# Substitutions in a minibinder against a DUF3168 protein

The target was a bacterial DUF3168 domain-containing protein.

Target sequence: MKIVQDALRPTGIPAFAGAWRPTATQPTAPEQYLVYTTMTREDEHWDDAFQRYRVYVYLNLWSANDPTTAISTVRAAMRQAGFAMLEESDSYSAEARQALVAWTWVFWSEPDNRSEELP

Starting binder sequence: HSSSESSEEKEKRERRKLKKRLEELYEEISEIYEKYGKKMDDKEFRRLYENAVKDYKKAMKNAKTAEEFRYEVVAFLNVLGNLQMMVRTWLRR

In silico complex, binder last:
Amino acid sequence: MKIVQDALRPTGIPAFAGAWRPTATQPTAPEQYLVYTTMTREDEHWDDAFQRYRVYVYLNLWSANDPTTAISTVRAAMRQAGFAMLEESDSYSAEARQALVAWTWVFWSEPDNRSEELP
Amino acid sequence: HSSSESSEEKEKRERRKLKKRLEELYEEISEIYEKYGKKMDDKEFRRLYENAVKDYKKAMKNAKTAEEFRYEVVAFLNVLGNLQMMVRTWLRR
Repeated sequence: MKIVQDALRPTGIPAFAGAWRPTATQPTAPEQYLVYTTMTREDEHWDDAFQRYRVYVYLNLWSANDPTTAISTVRAAMRQAGFAMLEESDSYSAEARQALVAWTWVFWSEPDNRSEELP
Repeated sequence: HSSSESSEEKEKRERRKLKKRLEELYEEISEIYEKYGKKMDDKEFRRLYENAVKDYKKAMKNAKTAEEFRYEVVAFLNVLGNLQMMVRTWLRR
């Protein structure tokens, strides 16, 4: 979860885990917002001693306006964070009166030597 | 005669439509979970569903306006879409 929040922070678009709903302090939706969910899976085995994990991110952009700039911004942020895009679709929900852009992103967890190479 | 529909009548009609749509989404979410929940045995898949159950009960008690039901429809569309994508990812394992 933290890795996704950090990846999306540069976009400036509000991001919520799981869902957005009105609250007393935020009674209306932002004009654009992101909703994300993750799933982690064990990677293919190369041998019994080595294991990598895939983190899938299911990311939705809900937009009351033209989403074009937000799409470019989200793509750039996710790629900068090391995610690869598996799927992207956009549509319009008349019920929601919003554009919906849905993605699946994947990140591969690397072997244990990554912490030694901090930039 | 009410030759023009009042704003109160439009609100009531829209509210009923959105409430019905929310019920349909909840049924679809429940069906997906019944089919895949045990097989997948995934913590995030289960959490998303369990939150949807709680949120549905709250929405049915507390939502009063068409706008409130519309936000719930959006939230449940998001949940349904994510559950479907998670299943698709799992099936490709």

All structures and binding effects described here were inferred by computation, not observed experimentally.

## Design 1: valine 73 to glutamine, arginine 93 to glutamate

In the starting binder, the initial baseline, Val73 grazed target Glu95, and Arg93 lay near the like-charged target Arg41. Replacing both left predicted affinity essentially unchanged, so the baseline stood. Gln73 packed against target Glu95, while Glu93 formed salt bridges with target Arg41 and Arg54 and a hydrogen bond with target Tyr56. Charge pairs at a chain end may gain little because water competes for them.

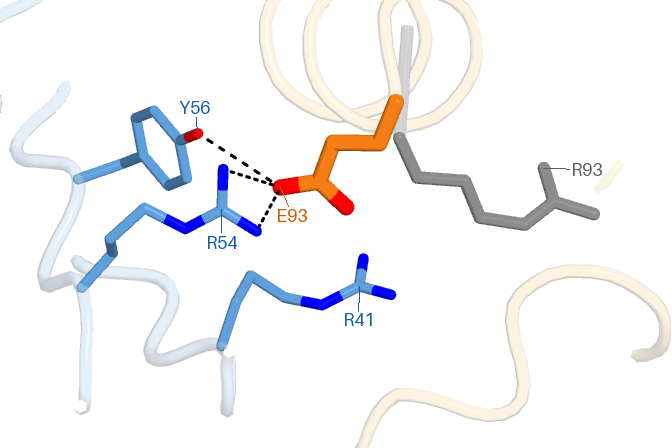
Arginine 93 to glutamate near target Arg41, Arg54 and Tyr56, with the old side chain gray, the new one orange and target residues blue. In every panel, a dashed line is a polar contact in that particular model; the description keeps to bonds found in a majority of the models.

## Design 2: glutamate 44 to isoleucine

Binder Glu44, in the second helix, made only marginal contact with target Thr38. The isoleucine design was predicted to bind more weakly and was dropped. Ile44 packed against target Thr38 and Met39, but this probably exposed site may suit a polar side chain better.

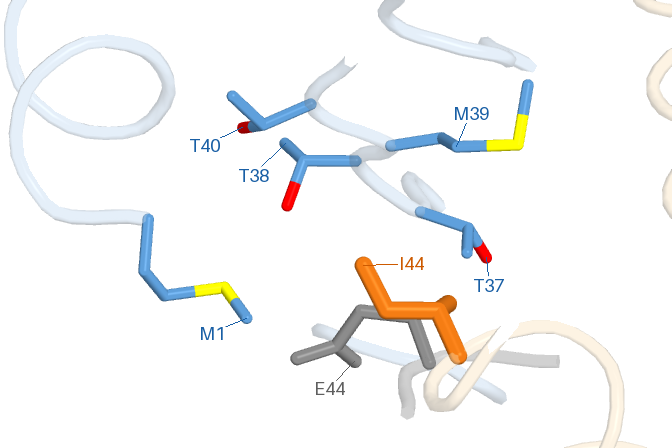
Glutamate 44 to isoleucine, with target Thr37, Thr38, Met39 and Thr40.

## Design 3: alanine 75 to aspartate

Ala75, in the binder's third helix, rested against target Arg21. With aspartate there, predicted affinity decreased, and alanine was retained. Asp75 formed a salt bridge with that arginine, but binder Asp55 and Glu72 already paired with it, so another carboxylate may have crowded the site with negative charge.

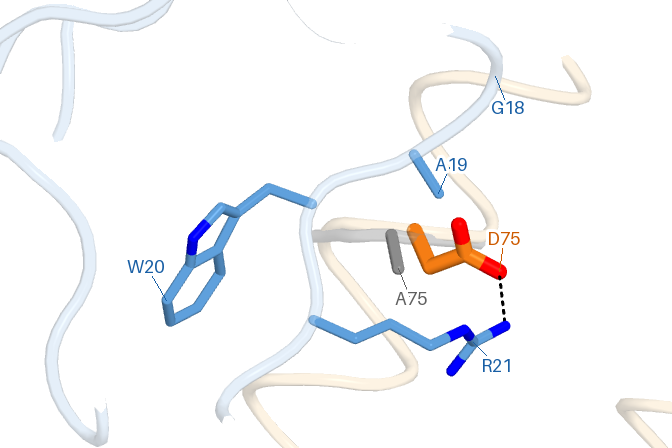
Alanine 75 to aspartate, with target Gly18, Trp20 and Arg21.

## Design 4: threonine 89 to valine

Late in the third helix, binder Thr89 packed against target Met39 and Tyr56 and hydrogen-bonded to target Tyr58 and, through its backbone, Arg41. The valine design outperformed the baseline in silico and replaced it. Val89 kept the packing but lost both hydrogen bonds. Valine resembles threonine with a methyl in place of the hydroxyl, which probably suited this largely nonpolar patch.

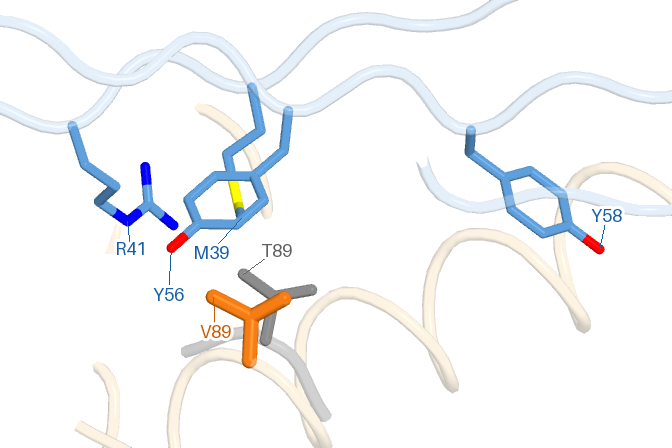
Threonine 89 to valine, with target Met39, Arg41, Tyr56 and Tyr58.

## Design 5: valine 74 to threonine, leucine 77 to isoleucine

Binder Val74 and Leu77 both lay against target Trp62, and Val74 also reached target Ala96. Predicted affinity increased, and both substitutions entered the baseline. Thr74 and Ile77 kept the same partners, so the contacts did not explain the gain. A better fit around the tryptophan was possible, but neither substitution was tested alone.

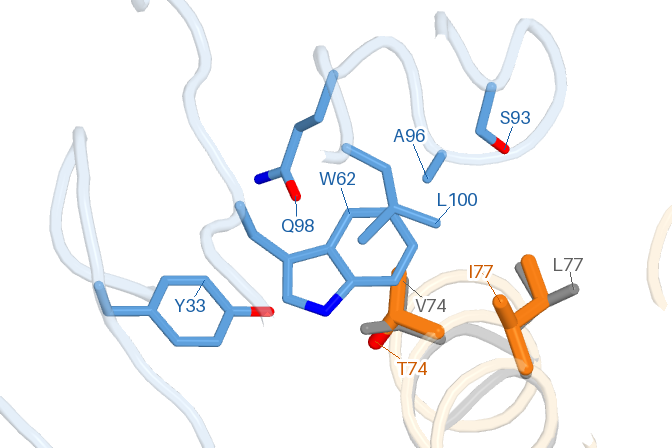
Valine 74 to threonine and leucine 77 to isoleucine, with target Tyr33, Trp62, Ala96 and Leu100.

## Design 6: methionine 85 to arginine, arginine 93 to glutamine

Binder Met85 packed against target Met39, Tyr58 and Thr104, while Arg93 by now had no persistent partner. This design was a poorer predicted binder and was set aside. Arg85 lay against target Tyr58 and hydrogen-bonded to target Asn60 and the Trp103 backbone, and Gln93 hydrogen-bonded to target Arg41. However, binder Asn82 lost its packing against target Thr37, suggesting that the arginine fitted awkwardly with its neighbors.

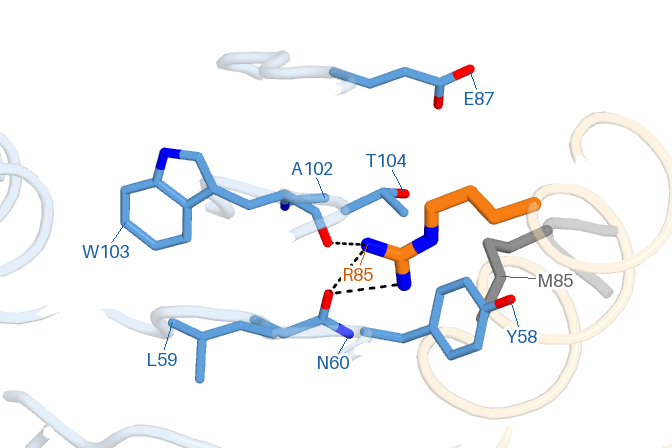
Methionine 85 to arginine, with target Tyr58, Asn60, Glu87 and Trp103.

## Design 7: aspartate 42 to glutamate, glutamate 44 to aspartate, glutamate 72 to asparagine

Binder Asp42 and Glu44 formed salt bridges with target Arg41, and Glu44 also touched target Met39. Binder Glu72 packed and paired with target Arg21. The design underperformed in silico, leaving the baseline in place. Glu42 kept its salt bridge, but the shorter Asp44 retained only the methionine contact, and the neutral Asn72 scarcely reached target Arg21. Either lost charge pair could have contributed.

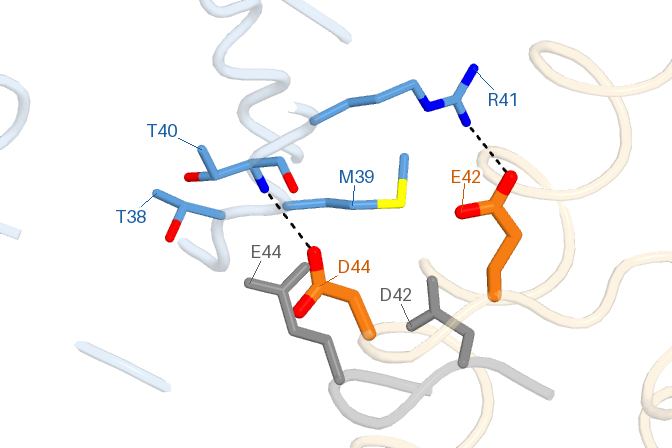
Aspartate 42 to glutamate and glutamate 44 to aspartate, with target Met39 and Arg41.

## Design 8: leucine 18 to arginine, tyrosine 71 to glutamine, arginine 88 to lysine

Leu18, in the binder's first helix, packed against target Glu95, and binder Arg88 paired with target Glu87. Binder Tyr71 contacted target Trp20, Pro22 and Ala29, hydrogen-bonding to the alanine's backbone. Predicted affinity was far lower, and none of the substitutions was kept. Lys88 preserved the salt bridge, but Arg18 found no stable partner and Gln71 lost target Ala29. Losing the leucine, the aromatic ring or both probably accounted for the drop.

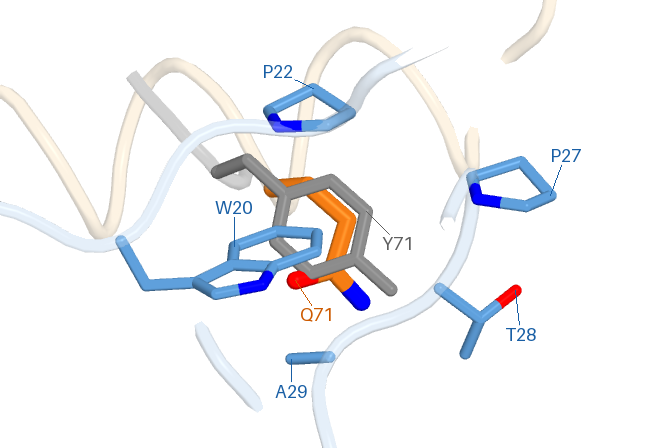
Tyrosine 71 to glutamine, with target Trp20, Pro22 and Ala29.

## Design 9: leucine 18 to tyrosine

Binder Leu18, which lay against target Glu95, was next replaced alone. The design was predicted to bind much more weakly and was discarded. Tyr18 only brushed target Glu95 and Ala96, while binder Arg21 lost its packing on that glutamate and binder Arg70 its hydrogen bond to the glutamate's backbone. A side chain larger than leucine may have disturbed how the binder met this loop.

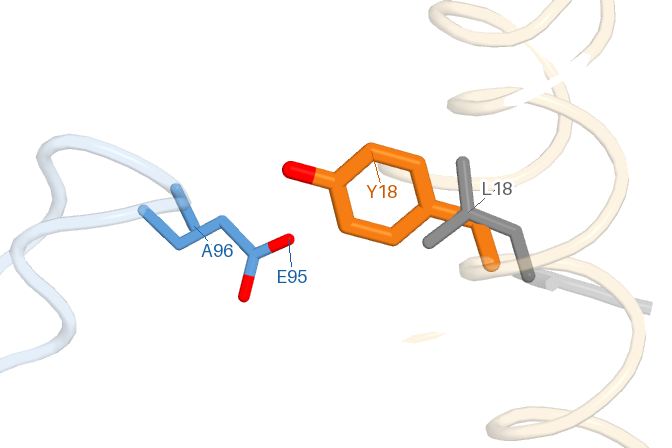
Leucine 18 to tyrosine, with target Glu95 and Ala96.

## Design 10: serine 6 to threonine

Ser6, in the binder's N-terminal loop, had no lasting target contact. Threonine made no appreciable difference to predicted affinity and was not adopted. It too stayed clear of the target, as expected for a conservative substitution outside the interface.

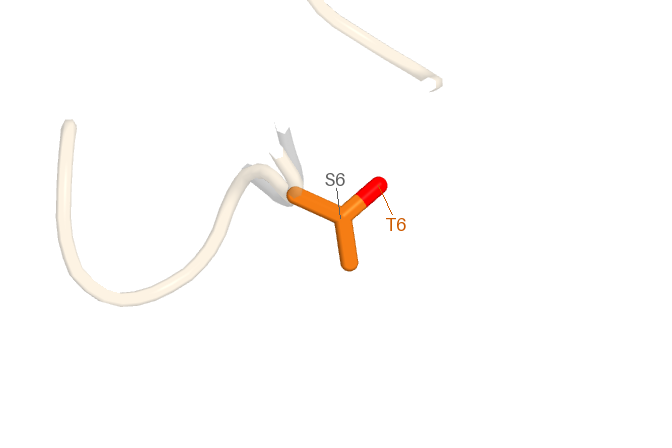
Serine 6 to threonine, with no target residue near enough to draw.

## Design 11: asparagine 82 to threonine, methionine 85 to arginine, arginine 93 to glutamine

Binder Asn82 packed against target Thr37 and Tyr58 and hydrogen-bonded to the former, while Met85 and Arg93 stood as they had before design 6. The combination was predicted to bind more tightly and became the baseline.

Thr82 kept both packing contacts without the hydrogen bond. Arg85 again bonded to target Asn60 and the Trp103 backbone, and now packed against target Glu87 and Ala102 as well as Tyr58. Gln93 hydrogen-bonded to target Tyr56. Only Thr82 distinguished this design from design 6, so it made the difference in this combination, perhaps by letting the arginine settle one helical turn away.

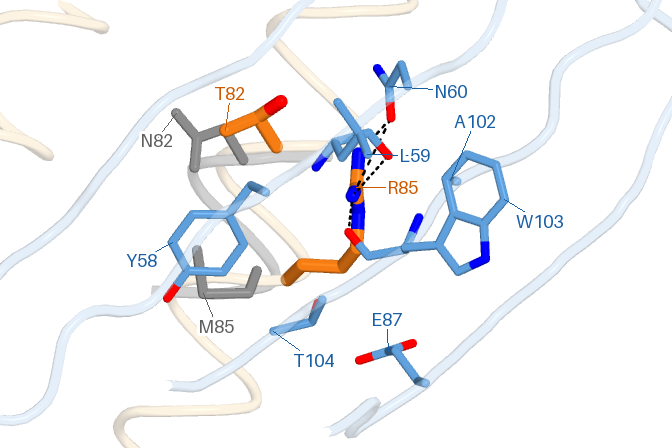
Asparagine 82 to threonine and methionine 85 to arginine, with target Tyr58, Asn60, Glu87 and Trp103.

## Design 12: glutamate 44 to asparagine, arginine 85 to leucine

Binder Glu44 touched target Met39, and Arg85 held the contacts just described. Predicted affinity decreased sharply, so both residues were retained. Asn44 had no stable contact, and Leu85 packed against target Tyr58 and Thr104 without the arginine's hydrogen bonds. Those bonds were a plausible cause, although position 44 may have shared responsibility.

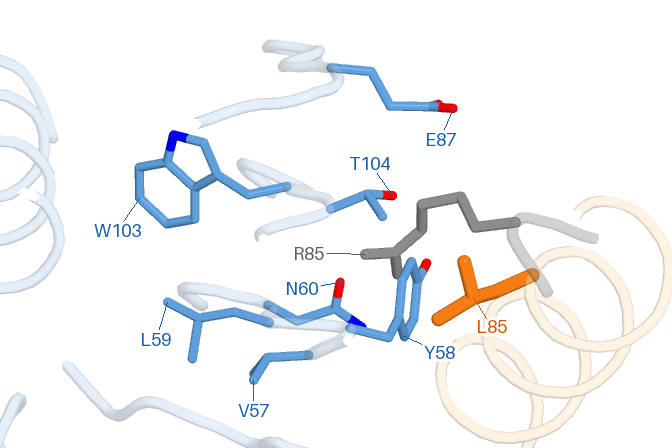
Arginine 85 to leucine, with target Tyr58, Asn60, Glu87 and Thr104.

## Design 13: arginine 85 to tyrosine, valine 89 to tyrosine

Binder Arg85 and Val89 both rested on target Tyr58, with Val89 also touching target Tyr56. The double substitution underperformed in silico and was not carried forward. Tyr85 packed against target Tyr56, Tyr58 and Thr104, and Tyr89 against target Tyr56 and Leu86. The rings apparently did not compensate for the arginine's hydrogen bonds, and may have crowded each other.

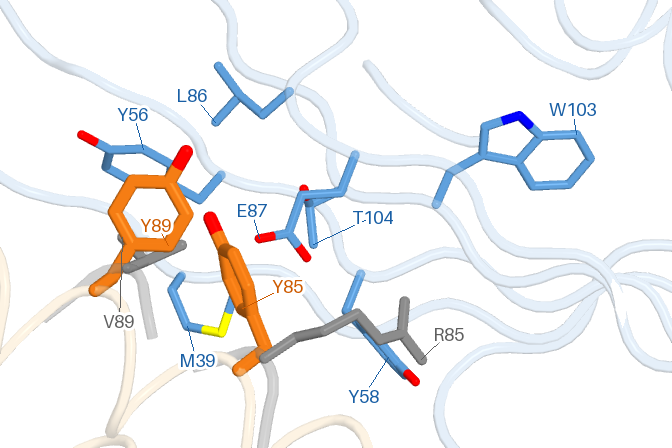
Arginine 85 to tyrosine and valine 89 to tyrosine, with target Tyr56, Tyr58, Leu86 and Thr104.

## Design 14: serine 30 to valine, glutamate 44 to aspartate, arginine 88 to lysine

Binder Ser30 had no regular target contact, Glu44 touched target Met39, and Arg88 paired with target Glu87. Predicted affinity held roughly level, and the baseline remained. Val30 made no stable contact, Asp44 kept the methionine and added a hydrogen bond to the target Thr40 backbone, and Lys88 kept the salt bridge. Conserving both charges probably preserved the interface.

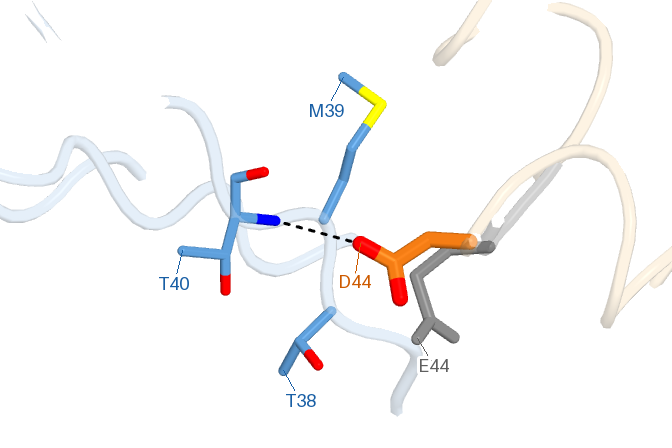
Glutamate 44 to aspartate, with target Thr38, Met39 and Thr40.

## Design 15: arginine 85 to phenylalanine

Binder Arg85, hydrogen-bonded to target Asn60 and the Trp103 backbone, was here replaced alone. Phenylalanine gave a poorer predicted binder and was rejected. Its ring packed against target Met39, Tyr56, Tyr58 and Thr104 but could form neither bond. This supported the inference that, alongside binder Thr82, the arginine's polar reach mattered more than nonpolar bulk.

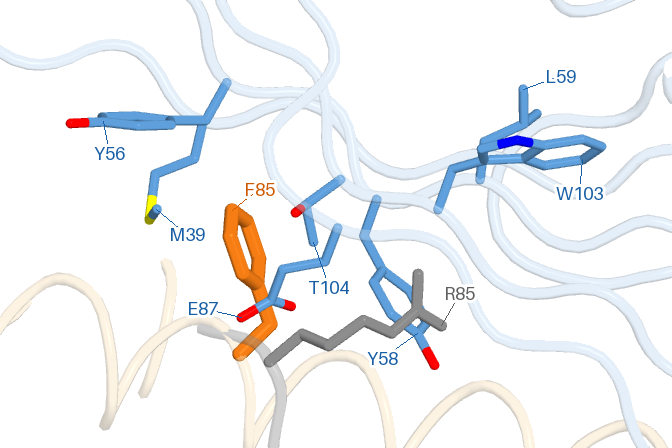
Arginine 85 to phenylalanine, with target Met39, Tyr56, Tyr58 and Thr104.

## Design 16: glutamate 44 to glutamine

Binder Glu44 packed against target Met39. With glutamine, predicted affinity was about the same, and the baseline was kept. Gln44 exchanged that contact for a hydrogen bond to the backbone of target Pro119, suggesting that a negative charge was dispensable here.

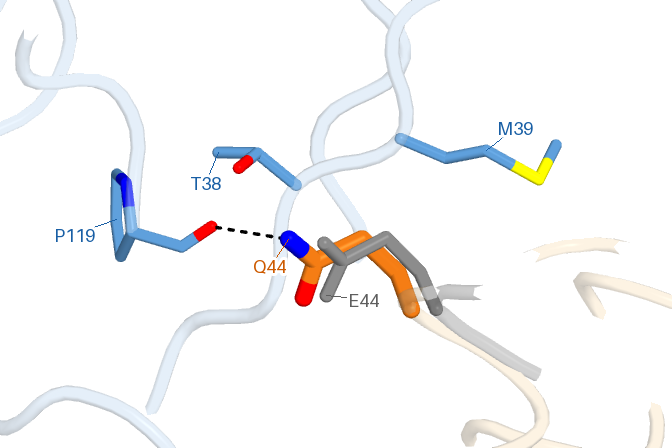
Glutamate 44 to glutamine, with target Thr38, Met39 and Pro119.

## What the predictions favored

Design 11 was the best overall, with a confidently modelled interface and far higher predicted affinity than the starting binder. It carried Thr74, Ile77, Thr82, Arg85, Val89 and Gln93.

Final binder sequence: HSSSESSEEKEKRERRKLKKRLEELYEEISEIYEKYGKKMDDKEFRRLYENAVKDYKKAMKNAKTAEEFRYEVTAFINVLGTLQRMVRVWLRQ

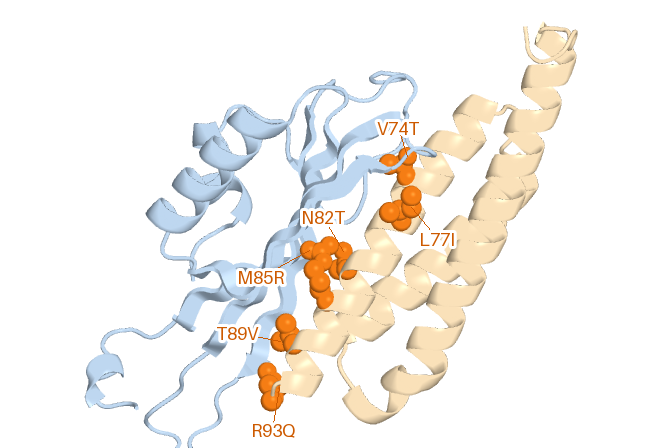
The final complex, with the target pale blue, the binder pale orange and side chains that differ from the start as orange spheres.

The binder's third helix carried most of the interface. The predictions favored compact, branched side chains against the target's strands: Thr74 and Ile77 together on target Trp62, Thr82 on target Thr37 and Tyr58, and Val89 on target Tyr56 and Tyr58. Position 85 favored a long hydrogen-bond donor, arginine, reaching target Asn60 and the Trp103 backbone, provided Thr82 accompanied it. Binder Asn78, never varied, hydrogen-bonded to target Asn60 and Trp62.

At the target's loops, the predictions favored keeping binder Leu18 near target Glu95 and the small binder Ala75 beside target Arg21. Binder Tyr71 and Glu72 also appeared worth keeping, though neither was tested alone. Position 88 accepted arginine or lysine opposite target Glu87, and position 44 accepted glutamate, aspartate or glutamine.

The predictions disfavored larger residues at binder position 18, isoleucine at 44, aspartate at 75, and leucine or aromatic rings in place of Arg85. Added salt bridges or packing contacts did not reliably raise predicted affinity.